# Editing a nanobody against ribonuclease P protein

The target is the ribonuclease P protein component from a Thermotogaceae bacterium.

Target sequence: MKKHAFPKTQRLSKDSEFVQVLRRGKSIETPYFVLLYLENPYGNDRIGISVKKKFGNAVKRNRLKRWVREVFRTRGRRGKETGGAHFDMIILPRKKLSSRFEEMTFGEIAKPILECFEKVDRIARARDDAAHPILSE

Starting nanobody, numbered sequentially: QVQLVESGGGLVQAGDSLRLSCAASGRLYEILYMGWFRQAPGKERERVASISRSGDSIDYADSVKGRFTISRDNAKRTLYLQMNTLKPEDTAVYYCAAKDYDNDPYWGQGTQVTVSS

Nothing here is measured: all structures and outcomes are computational predictions.

## Design 1: R53M

The binder's Arg53, in CDR2, hydrogen-bonds to the backbone of target Leu22 and Gly25 and rests against target Leu36. Assuming the binder acquires R53M, the complex is predicted to be less stable. The model cannot place this variant reliably, but methionine's lack of side-chain hydrogen-bond donors is a plausible cause. The starting nanobody remains the baseline.

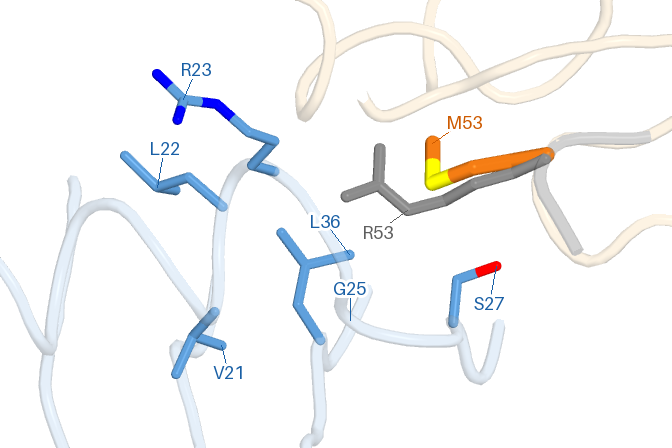
R53M laid onto the earlier pose near target Leu22, Gly25 and Leu36, with the old side chain gray, the new one orange and target residues blue. In every panel, a dashed line is a polar contact in that particular model; the text counts only contacts that most of the models share.

## Design 2: D102Y

In CDR3, Asp102 forms a salt bridge with target Lys52, and both packs against and hydrogen-bonds with target Lys95. The predicted effect of D102Y on binding is positive.

The pose shifts, and tyrosine nestles against the target's Lys52, Lys54, Phe55, Arg94 and Lys95 while hydrogen-bonding to its Ser98. Lysine and arginine have long hydrocarbon stems, which probably suit an aromatic ring. The shift also relieves a like-charge encounter between binder Arg77 and target Arg23. D102Y joins the baseline.

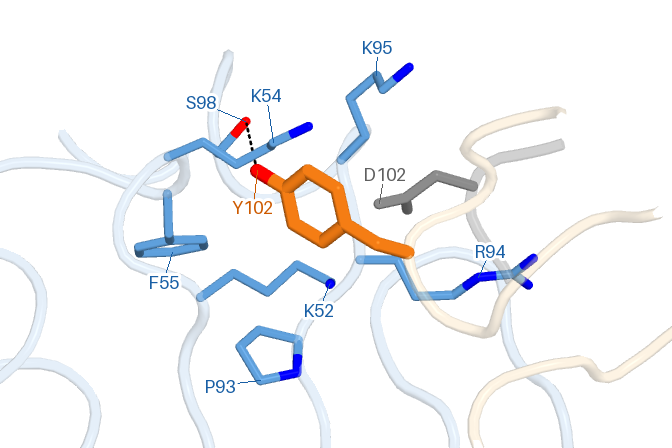
D102Y among target Lys52, Lys54, Phe55, Arg94, Lys95 and Ser98.

## Design 3: D100Y

The baseline's Asp100, also in CDR3, makes a salt bridge with target Lys52. Our comment on D100Y: it seems to hurt predicted binding badly. No trustworthy pose emerges, so we can only suspect the lost negative charge, perhaps compounded by the ring's bulk. Asp100 stays.

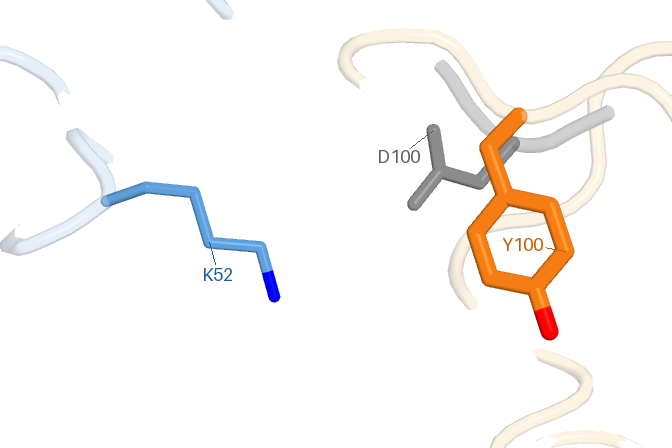
D100Y beside target Lys52.

## Design 4: D100W

Here tryptophan replaces Asp100, the binder's partner for target Lys52. Owing to D100W, the modelled complex weakens sharply. Its placement is again uncertain. Like tyrosine, tryptophan is large and neutral, so these results cannot separate charge from size. The baseline is unchanged.

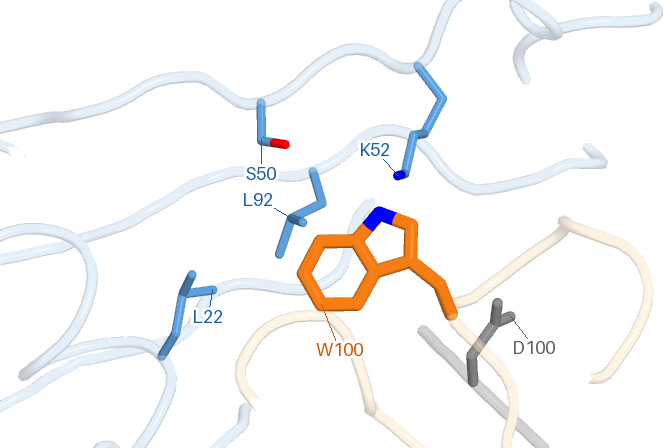
D100W near target Leu22, Ser50, Lys52 and Leu92.

## Design 5: S54N

Ser54, in CDR2, has no consistent contact with the target in the baseline. Think of S54N as a predicted upgrade to binding.

Asparagine leans on target Lys26 and hydrogen-bonds to both the backbone and side chain of target Ser27. Its amide apparently reaches polar groups on this strand that serine cannot. Elsewhere, binder Glu30 loses its salt bridge to target Lys52, and binder Asp104 switches from target Lys95 to Lys52. S54N carries forward.

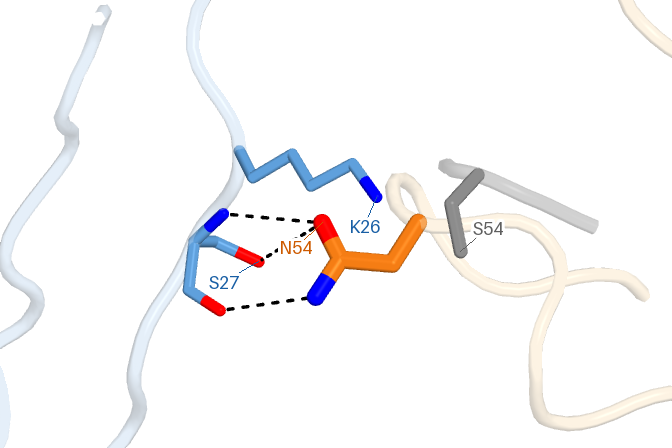
S54N alongside target Lys26 and Ser27.

## Design 6: R53H

Histidine takes the place of binder Arg53, which bonds to the backbone of target Leu22 and Gly25 and touches Leu36. The status of R53H is predicted affinity far below the baseline.

Histidine only grazes those residues, and the neighboring Asn54 loses its hydrogen bonds to target Ser27. Methionine offers length and histidine polarity, but the site seems to need arginine's combination of both. The baseline keeps Arg53.

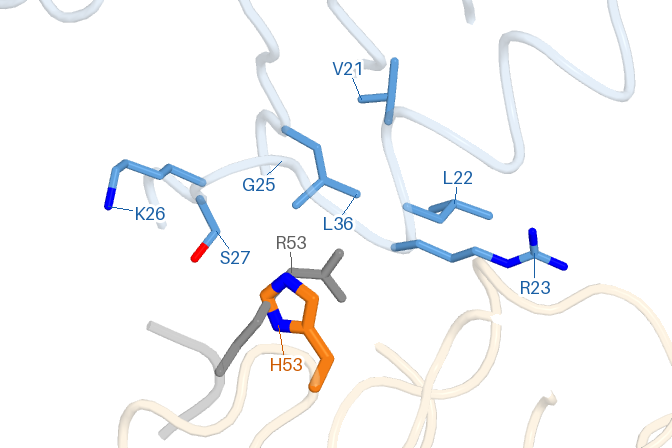
R53H facing target Leu22, Gly25, Ser27 and Leu36.

## Design 7: E30V

Glu30, in CDR1, now lies against target Leu22 and Leu92, without a salt bridge. With E30V in the binder, the complex is expected to be more stable.

Valine settles against target Leu36 and Leu92, and the binder's framework residue Ala75 gains contact with target Arg24. A compact hydrophobic side chain probably suits these leucines better than a carboxylate, which is costly to pull out of water without a partner. E30V enters the baseline.

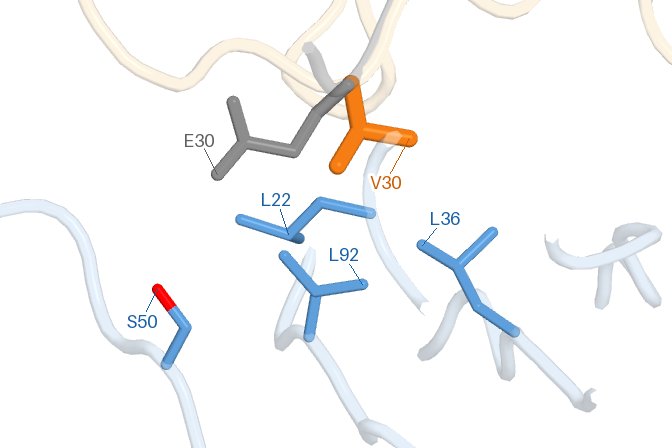
E30V near target Leu22, Leu36 and Leu92.

## Design 8: D104A

The binder's Asp104, in CDR3, forms salt bridges with target Lys52 and Lys54. The computed effect of D104A on binding is roughly neutral.

Alanine makes no lasting contact, and binder Tyr102 parts from target Phe55. Salt bridges to flexible lysines often contribute little, because water competes for both charges, and that may be the case here. With no clear gain, Asp104 stays.

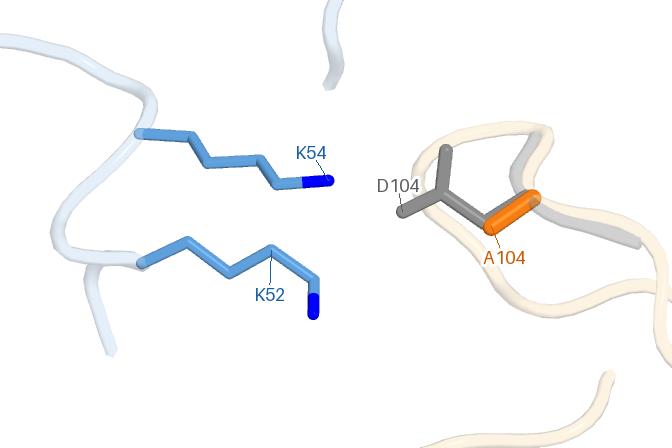
D104A with target Lys52 and Lys54.

## Design 9: D100N

This edit swaps binder Asp100, still paired with target Lys52, for its neutral amide counterpart. The note on D100N reads: seems to hurt binding in the model.

Asparagine finds no stable partner, and binder Asp104 also lets go of Lys52. Because the shape hardly changes, charge itself appears to matter at position 100. The steeper declines with tyrosine and tryptophan suggest an added penalty for bulk. The edit is dropped.

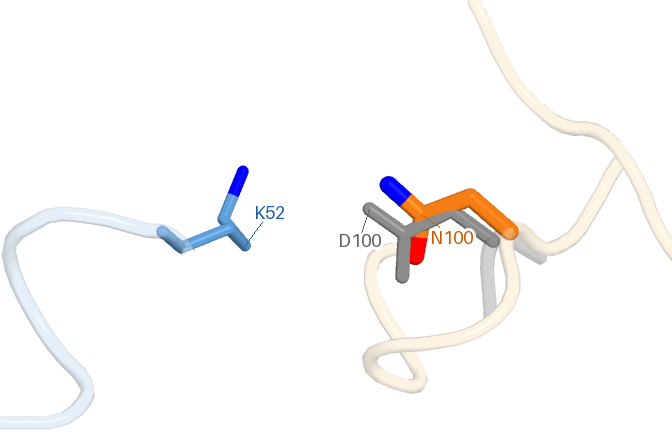
D100N next to target Lys52.

## Design 10: R53G

Glycine removes the binder's Arg53 side chain, which spans target Leu22, Gly25 and Leu36. As a result of R53G, the predicted complex becomes much weaker.

Position 53 no longer holds on to the target, and binder Tyr33, Asn54 and Ala75 lose their packing against target Glu29, Lys26 and Arg24, respectively. Arginine likely acts as an anchor that positions the surrounding interface, so the baseline retains it.

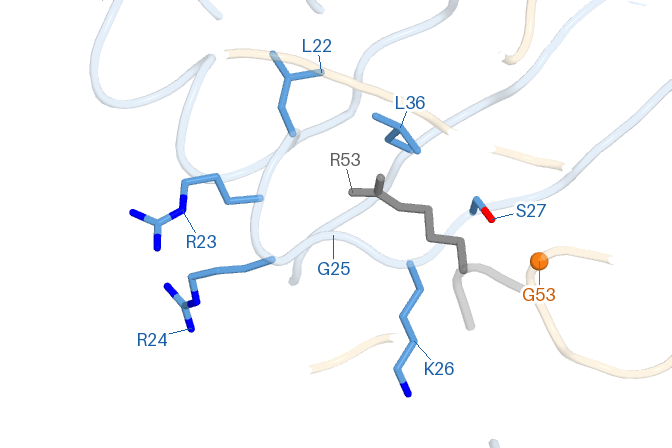
R53G opposite target Leu22, Gly25 and Leu36.

## Design 11: N54F

The binder's Asn54 rests on target Lys26 and hydrogen-bonds to target Ser27. Consider N54F a large downgrade to predicted binding.

Phenylalanine sits against target Arg24 and Gly25 instead. Some contacts appear elsewhere, but binder Val30 leaves target Leu36 and Leu92, and binder Arg53 also leaves Leu36. The ring cannot replace the amide's hydrogen bonds and seems to pry the binder off the leucine patch. Asn54 stays.

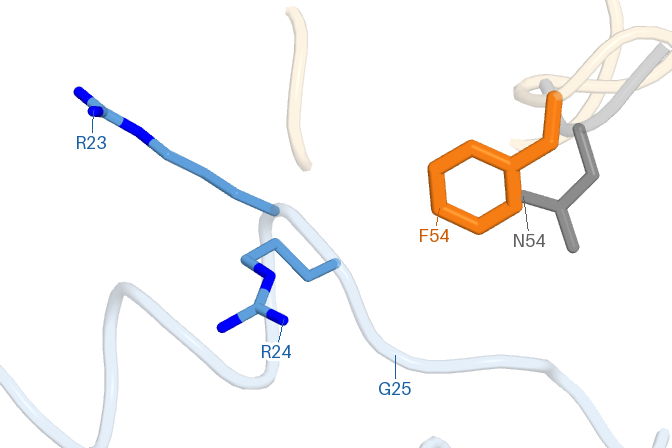
N54F near target Arg23, Arg24 and Gly25, with the old binder laid onto the new pose.

## Design 12: N54T

Threonine is next in place of binder Asn54, which engages target Lys26 and Ser27. For N54T, computed affinity is greatly diminished relative to the baseline.

Threonine merely brushes target Gly25 and Lys26, and binder Ala75 loses target Arg24. Polarity alone seems insufficient: as with the original serine, the hydroxyl probably sits too close to the binder's backbone to reach Ser27. The baseline stands.

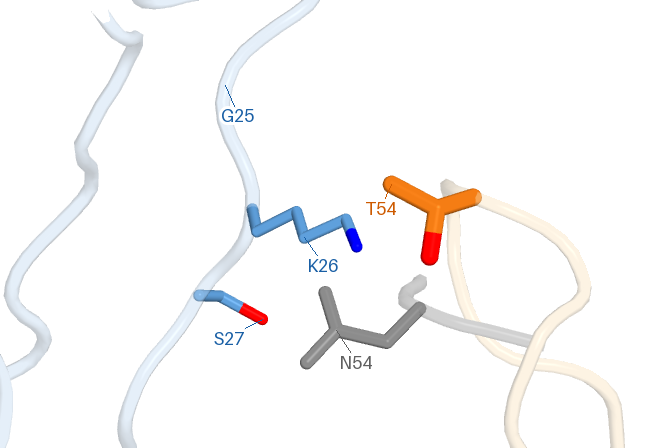
N54T beside target Gly25, Lys26 and Ser27.

## Design 13: L32Y

Leu32, in the binder's CDR1, fits against target Glu29 and Val34. If the binder takes on L32Y, the complex is predicted to be far less stable.

Tyrosine touches and hydrogen-bonds to Glu29 but gives up Val34. Binder Tyr33 loses its own hold on Glu29, and binder Ala75 separates from target Arg24. The larger ring probably fits poorly where leucine makes a snug hydrophobic contact. Leu32 is kept.

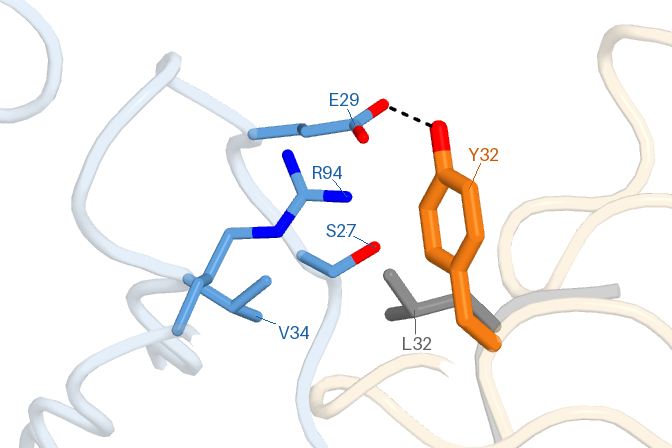
L32Y near target Glu29 and Val34.

## Design 14: Y33S

The binder's Tyr33, also in CDR1, lies against target Glu29 and hydrogen-bonds to it. Y33S is expected to have an essentially neutral effect on binding.

Serine makes no persistent contact, while binder Tyr101 gains a hydrogen bond to the backbone of target Lys52. Either that compensates, or the Glu29 interaction is worth little. This suggests that losing Tyr33's contacts does not alone explain the L32Y result. The baseline keeps Tyr33.

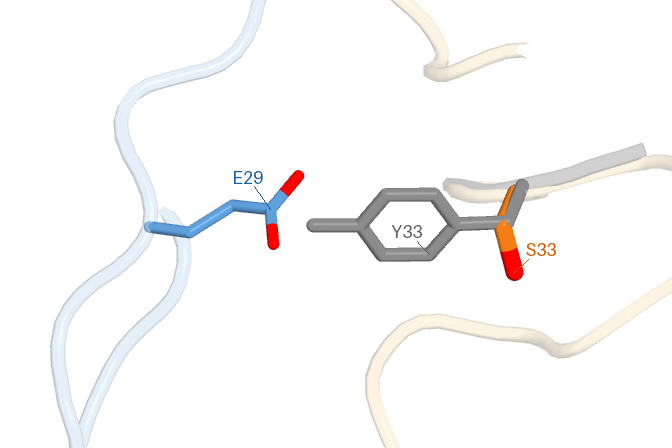
Y33S with target Glu29.

## Design 15: N54Y

Tyrosine replaces binder Asn54, the residue that packs against target Lys26 and bonds to Ser27. Our comment on N54Y: it seems to hurt modelled binding severely.

Tyrosine lies along target Arg24, Gly25 and Lys26, hydrogen-bonding to the backbone of Arg24 and Gly25. Yet binder Val30 comes off target Leu36 and Leu92, and binder Arg53 loses its bond to Gly25. As with phenylalanine, the ring appears to win local contacts at the expense of more valuable ones. The edit is not kept.

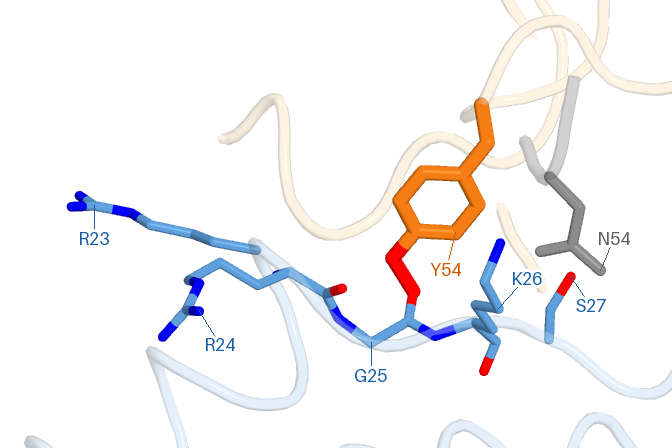
N54Y along target Arg24, Gly25, Lys26 and Ser27.

## What this target wants from a binder

The best design is Design 7, which combines D102Y, S54N and E30V. It has a confidently modelled interface and is predicted to bind far better than the starting nanobody.

Final sequence: QVQLVESGGGLVQAGDSLRLSCAASGRLYVILYMGWFRQAPGKERERVASISRNGDSIDYADSVKGRFTISRDNAKRTLYLQMNTLKPEDTAVYYCAAKDYYNDPYWGQGTQVTVSS

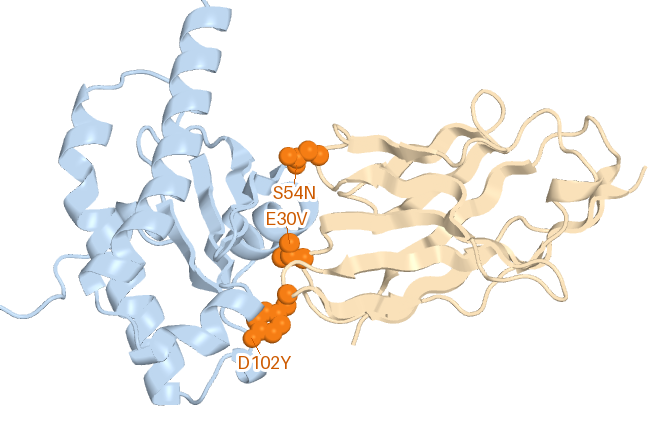
The final complex, with the target pale blue, the binder pale orange and side chains that differ from the start as orange spheres.

In CDR2, the predictions favor arginine at 53 to reach the backbone of target Leu22 and Gly25, and asparagine at 54 to pair with target Ser27. In CDR1, they favor modest hydrophobic side chains: Val30 against target Leu36 and Leu92, and Leu32 against target Val34.

In CDR3, they favor a small acidic residue at 100 for target Lys52, and tyrosine at 102 among the target's basic side chains and Phe55. Binder Tyr101 and Leu28 also sit in the interface but are untested. Binder Tyr33 and Asp104 each look individually replaceable despite their contacts.

The predictions argue against shortening Arg53, neutralizing Asp100, putting threonine or an aromatic ring at 54, and enlarging Leu32 to tyrosine. Although the target is rich in lysine and arginine, an acidic binder residue seems to pay off only where it is well placed.